# Reading side-chain edits in a minibinder against an McjB domain protein

The target is an Oceanospirillales protein containing a microcin J25-processing protein McjB C-terminal domain: MVSINQLKSKINTFLKLSLLEKVWLFFLYPLSGLARALILTLKYKRLSTYFGFYLKNTQLSIPTTEAQKIRALRIGKTVELCSRYTFWESKCLVQAVMAITLLKYYRIPYVMHLGATLTNDKDEPMKAHAWVLVGDRVITGRAGHKAFSITATYTSECIHDD

The starting design is a 64-residue minibinder: SPPPGQSPENLRAVLRRYDALLEAYAEGHRMIAEIFEEHREELAPLSREDVVGYVTFEVLRRNA

Folding the sequences together gives this model.
């Protein structure tokens, strides 16, 4: 339940956003619902081609300019903000898809990781997480990501190690 | 040389996840068993590390 003070805070935050971030929110809001629907309905093979080029569990960083990193961080913050405004859940995988969609549009190189950690809970022996990197910056899924071992990696560019 | 980011430590961590998945399956863990049984054909040709990646996605999807 949202209090009047919480509503005033959300309106104030929205009013302080730049025009660009407002346009991004307008686009991201319906995208979050669509992304969730596609994640729940499409086969992994289909979705993984959208994530990028599969590199197994490789940890890497793709060189990016400082301008690209700054824009990517703004995208990530706007994606997180958008998730607070929706009545459906936009968990880490949905947020990653939202972010890479804008990163693809701006042709900003990214790396998307899926990761897993083992738990002591017999009912949930493994937890999973998704996060997106641009250069050395984590733009979505940052909270707690270091506790997860990388189990799948997708890059915006086809990378060959000669 | 190996691809960037593929270290022996990282591979061992991934293979520990694989072993945990097999143990969970053997113990009858419902979600893990459902994933393995529903995706048997897709998982069968995959290497151990690719299986871990695939199952990681399926866990994420089920929690989406």
């Amino acid at each position: 339940m949202v209090s009047i003070n919480q509503l005033k805070s959300k309106i104030n935050t929205f009013l302080k956003l730049s025009l660009l971030e407002k346009v991004w929110l307008f686009f991201l809001y319906p995208l979050s619902g669509l992304a969730r629907a596609l994640i729940l309905t499409l086969k992994y093979k289909r979705l993984s081609t959208y994530f990028g080029f599969y590199l197994k569990n490789t940890q890497l960083s793709i060189p990016t300019t400082e301008a690209q990193k700054i824009r990517a961080l703004r995208i990530g913050k706007t994606v997180e903000l958008c998730s607070r405004y929706t009545f459906w859940e936009s968990k880490c995988l949905v947020q990653a898809v939202m972010a890479i969609t804008l990163l693809k549009y701006y042709r900003i190189p990214y790396v998307m990781h899926l990761g897993a950690t083992l738990t002591n809970d017999k009912d949930e022996p493994m937890k999973a997480h998704a996060w997106v990197l641009v250069g050395d910056r984590v733009i979505t899924g940052r909270a707690g990501h270091k506790a997860f071992s990388i189990t799948a990696t997708y890059t915006s560019e086809c990378i060959h190690d000669d | 040389s190996p691809p960037p980011g593929q270290s022996p430590e990282n591979l061992r961590a991934v293979l520990r996840r694989y072993d945990a998945l097999l143990e969970a399956y053997a113990e009858g863990h419902r979600m893990i068993a459902e994933i393995f049984e529903e995706h048997r054909e897709e998982l069968a040709p995959l290497s151990r590390e690719d299986v871990v990646g695939y199952v990681t996605f399926e866990v994420l999807r089920r929690n989406a």

The site includes a hydrophobic patch (target Y44, L47, F51, L93 and L114), neighbouring strands and a loop around target D123. The binder meets it mainly through helices 1 and 3. All structures and binding effects here are computed, not measured.

Each mutant is built on the incumbent, the best design so far, and compared with it. Edits always name binder residues, and edits made together share one verdict.

## Helix 3 and the hydrophobic patch

The P2D/A24L/F57L/R61Y variant is predicted to bind less strongly than the starting design. In helix 3, R61 hydrogen-bonds to the backbone of target I39 and L42, whereas Y61 only packs, against target I39, Y44, L47 and L93. L57 loses target L47, L24 settles against target P125, and D2 finds no lasting partner. Giving up the arginine's hydrogen bonds is one plausible cost.

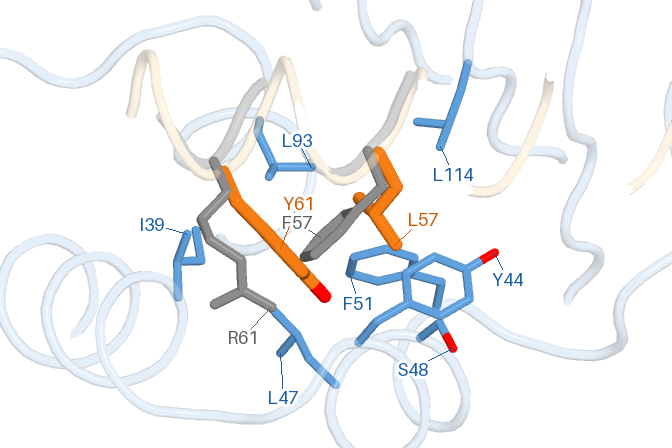
R61Y and F57L beside target I39, Y44, L47 and F51, with old side chains gray, new ones orange and target residues blue. In every panel, a dashed line is a polar contact in that particular model; the text goes by what most predictions agree on, which may be fewer bonds.

The G53V/Y54V/R61T/N63Q mutant is expected to bind less avidly than the incumbent. V53 and V54 lean on target Y44, and Q63 bonds to the backbone of target A128 instead of to K91. T61 drops the arginine's backbone bonds, and binder T56 loses its packing against target L114 and G115, perhaps because added bulk at position 53 nudges the helix.

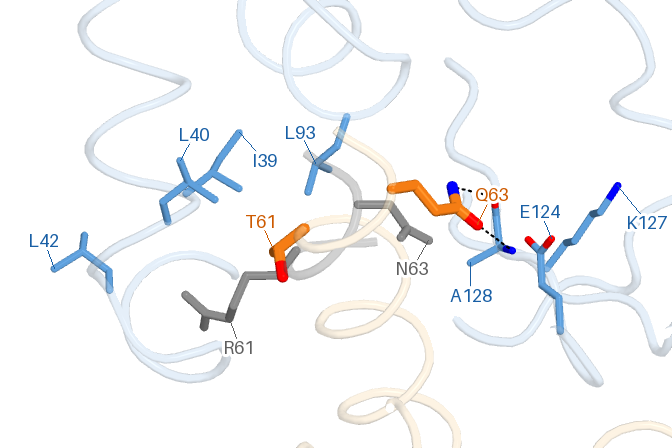
R61T and N63Q near target I39, L42 and A128.

Were the binder to take on A24V and H29V, the predicted result would be a large loss of binding. H29, in a binder loop, hydrogen-bonds to the backbone of target D123, which a valine side chain cannot do. V24 presses into that same target loop, the binder shifts, and its R17 lets go of target A116, L118 and M126.

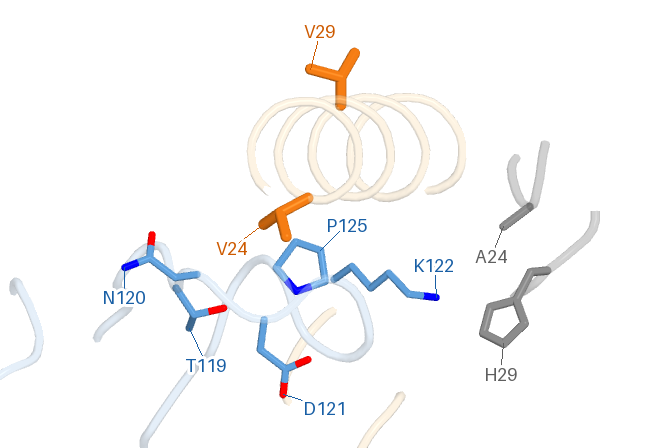
A24V and H29V near target N120, K122 and P125, with the old binder laid onto the new pose.

The model says A20L/F57W/L60S/R61Y greatly weakens the interface. The mutant cannot be placed reliably, so its contacts offer no explanation. In the incumbent, A20 touches target L118, F57 and L60 cover the hydrophobic patch, and R61 bonds to the backbone beside it.

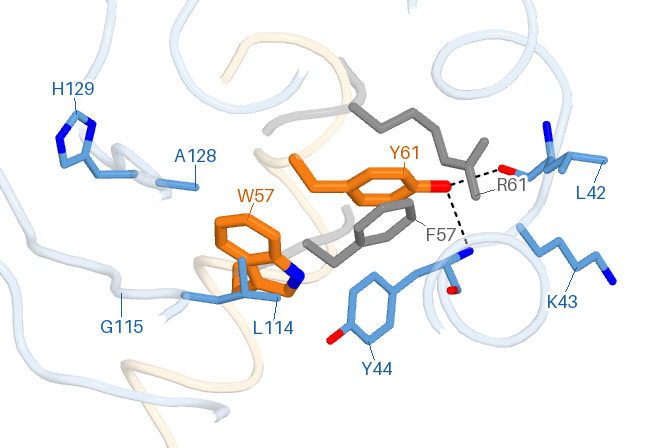
F57W and R61Y with target Y44, L114 and H129.

## The strands and the loop beside them

V59I/N63E, compared with the incumbent, is predicted to enhance affinity. Near the end of helix 3, the larger I59 keeps target A128 and also reaches M126, while binder E42 gains a salt bridge with target K43. E63 loses a backbone bond to target K91 and sits near the like-charged target E124, so the extra packing seems the likelier benefit, though neither edit is tested alone. This mutant becomes the incumbent.

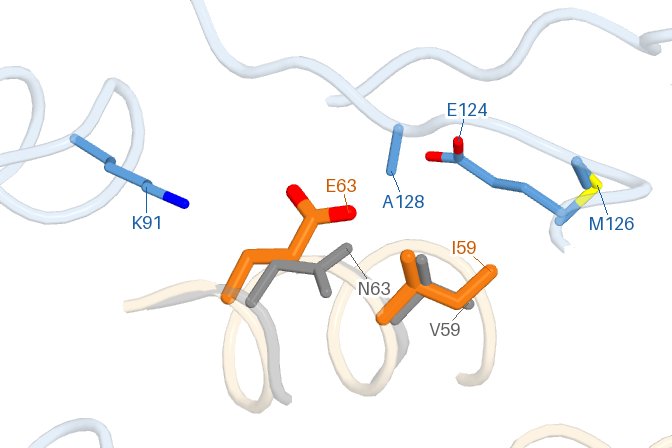
N63E and V59I beside target K91, E124, M126 and A128.

With R17V, E49D, T56V and F57Y, the complex is expected to stay about as stable as before. Both valines give up hydrogen bonds but still rest on the target's strands. D49 keeps a salt bridge with target K56, and Y57 keeps a ring on the patch. New contacts from binder N10 and V14 to target I150 and T151 may offset the losses. These edits are not carried forward.

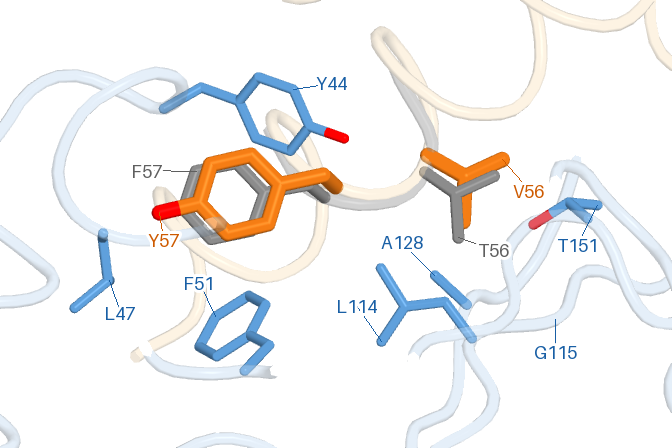
F57Y and T56V among target Y44, F51, L114 and T151.

The N10V/R17K/A24V/E63R variant is predicted to bind less strongly. R63 turns the like-charge pairing with target E124 into a salt bridge, V24 meets target P125, and V10 has no steady partner. However, K17 in helix 1 touches only target S149, abandoning A116, L118 and M126. Keeping the charge at position 17 apparently does not replace covering that surface.

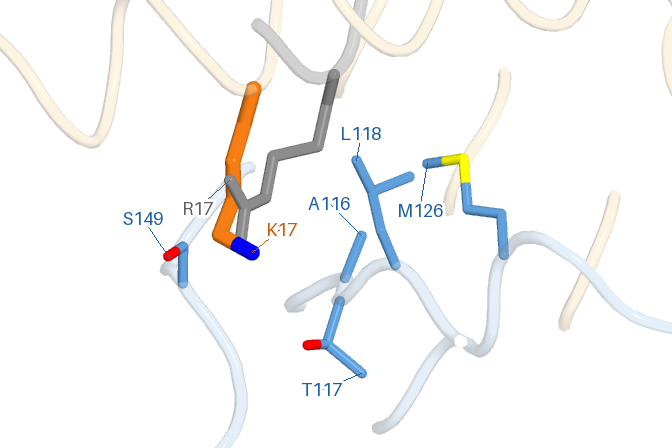
R17K beside target A116, L118, M126 and S149.

The A24G/V52N/F57I/E63Y mutant is expected to bind far less avidly than the incumbent. I57 loses target L47, and G24 puts a flexible residue into helix 1. Although N52 still touches target T151 and Y63 bonds to the backbone of target D123, the binder moves and its Q6 and V14 leave target N57.

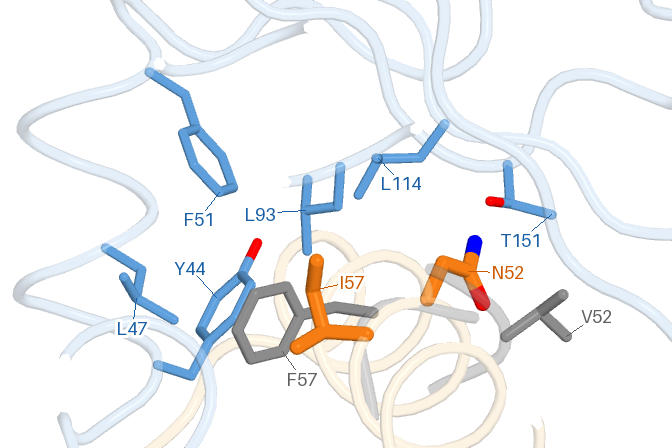
F57I and V52N with target Y44, L47, F51 and T151.

Were the binder to take on L21V and V52T, the modelled result would be a large loss of binding. T52 rests on target T151 much as valine does, but the shorter V21 no longer reaches target M126. Binder Q6 and R17 also lose hydrogen bonds, suggesting that helix 1 sits less securely.

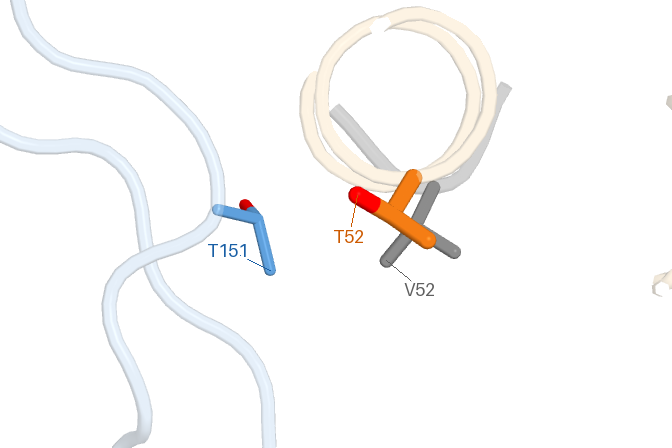
V52T beside target T151.

The model says T56A/F57R severely weakens the interface. A56 loses the hydrogen bond to target T151 and only grazes the strands. R57 finds a hydrogen bond to target Y154 but brings a charge onto the hydrophobic patch, where shedding its water is probably costly.

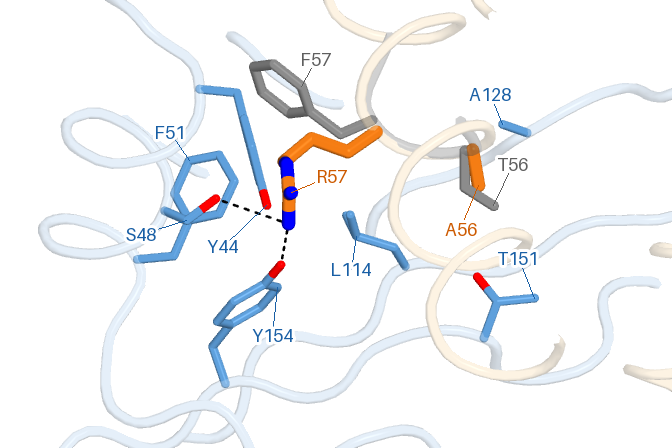
F57R and T56A among target Y44, F51, T151 and Y154.

## Helix 1 and the rim

N10D/L21K/E42F/E58F, compared with the incumbent, is predicted to reduce affinity sharply. K21 leaves target M126, and F42 in helix 2 cannot keep the salt bridge with target K43. D10 and F58 offer little contact in return, and the binder repositions. The changes at 21 and 42 each remove a chemically matched pair, which may explain the drop.

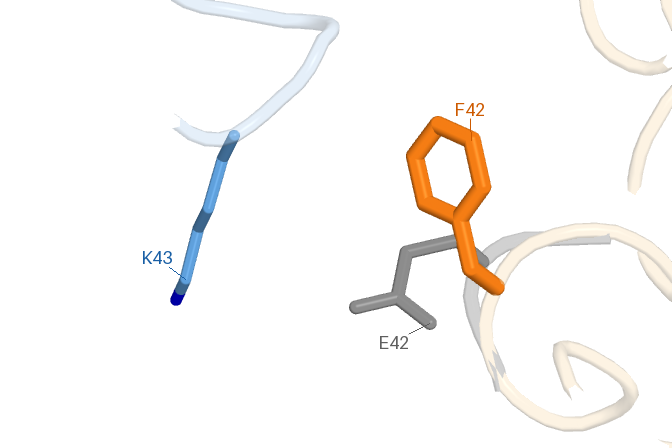
E42F beside target K43.

Owing to L11H, A13V, L21I and A64S, the modelled complex weakens. H11 and V13 hardly engage the target, and I21 still touches target M126. The terminal S64 loses a backbone bond to target R36, and binder R17 stops packing against target S149. These small changes do not point to a clear cause.

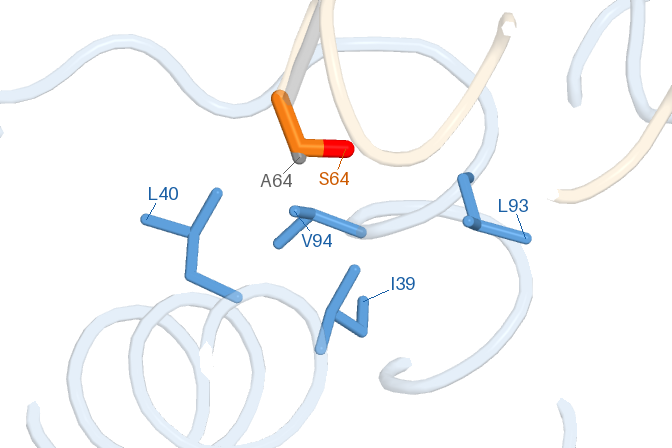
A64S near target I39, L40, L93 and V94.

The H29W/L60Y variant is predicted to bind much less strongly. W29 loses hold of target D123 and P125. Y60 leaves target L114, A128 and H129 for I39, K91 and C92, and the binder settles differently. Either larger ring may fit poorly in the original arrangement.

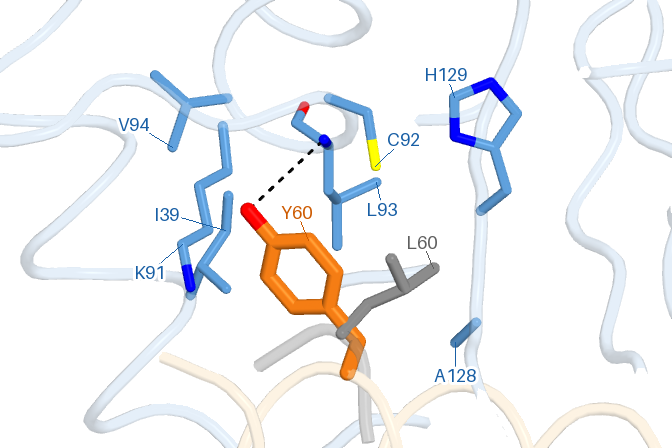
L60Y among target I39, K91, L93 and H129.

The Q6H/E49W mutant is expected to bind less avidly than the incumbent. H6, in the N-terminal loop, keeps a hydrogen bond to target N57 but loses the packing. W49 trades a salt bridge with target K56 for a glancing touch on T151, seemingly a poor exchange.

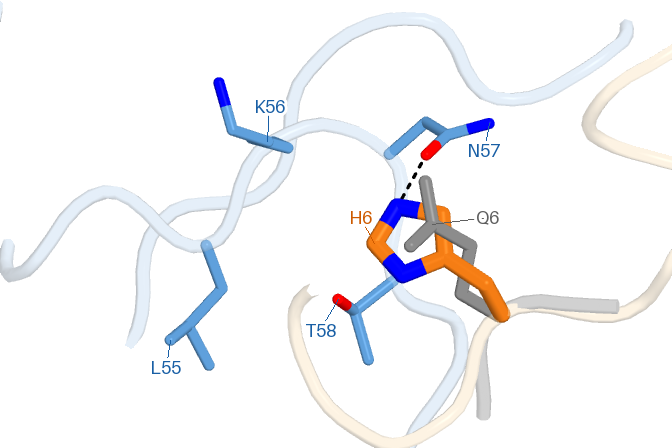
Q6H near target K56, N57 and T58.

## Both helices against the strands

Were the binder to take on Q6R, R17I, H29N and G53A, the predicted result would be an improvement in binding. R6 lies along target N57 and T58. I17 covers target A116, L118 and M126 with a purely nonpolar side chain, while binder N10 and V14 gain contacts with target I150 and T151. N29 bonds to the backbone of target K122 as well as D123, and the methyl of A53 meets target Y54 and A152, where glycine offers little. Any of these may contribute, and all four edits pass into the new incumbent.

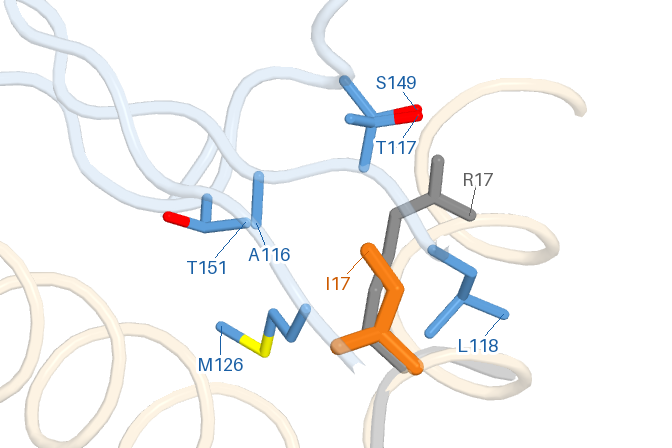
R17I beside target A116, L118 and M126.

The model says F57L/I59L leaves the interface about as strong. L57 keeps the phenylalanine's partners and adds target L114, while L59 holds target M126 but loses A128. The patch therefore seems not to require an aromatic ring. The incumbent stays.

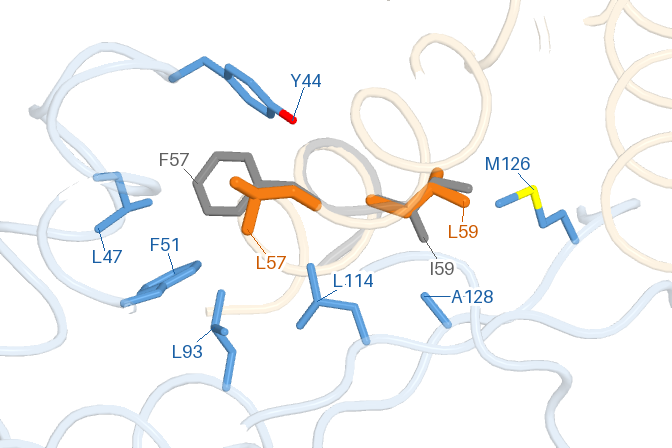
F57L and I59L among target Y44, F51, L114, M126 and A128.

A53I/V55I, compared with the incumbent, is predicted to reduce affinity greatly. Both edits add packing, I53 against target Y44 and T151 and I55 against target M126. Yet binder N10 and N29 lose backbone bonds to target I150 and D123. The extra bulk plausibly wedges the surfaces apart, consistent with the poor showing of the earlier G53V-containing mutant.

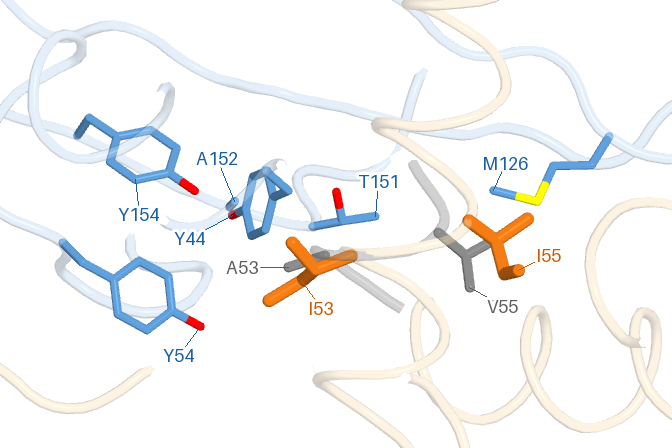
A53I and V55I near target Y44, Y54, M126 and A152.

## The whole interface

The best design carries Q6R, R17I, H29N, G53A, V59I and N63E. Its interface is confidently modelled, and it is predicted to bind far better than the start: SPPPGRSPENLRAVLRIYDALLEAYAEGNRMIAEIFEEHREELAPLSREDVVAYVTFEILRREA

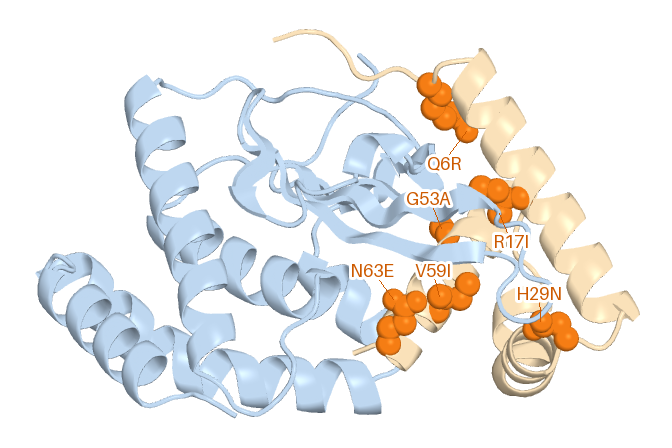
The final complex, with the target pale blue, the binder pale orange and side chains that differ from the start as orange spheres.

The predictions favor a nonpolar centre: F57 and L60 on the hydrophobic patch, and I17, L21 and I59 around target M126. Tyrosine or leucine at 57 can be tolerated, depending on the accompanying edits, while position 53 appears to suit the small alanine.

Around that centre, they favor polar side chains with definite partners: N29 and R61 for the target's backbone, T56 for target T151, and acids at 42, 49 and 50 near target K43 and K56.

Although no edit is tested alone, the predictions argue against positive charge at 21 or 57, a shorter side chain at 21, bulk at 53, hydrophobic replacements at 29, and giving up L60 or R61. Extra local packing seems to help only when the rest of the binder stays seated.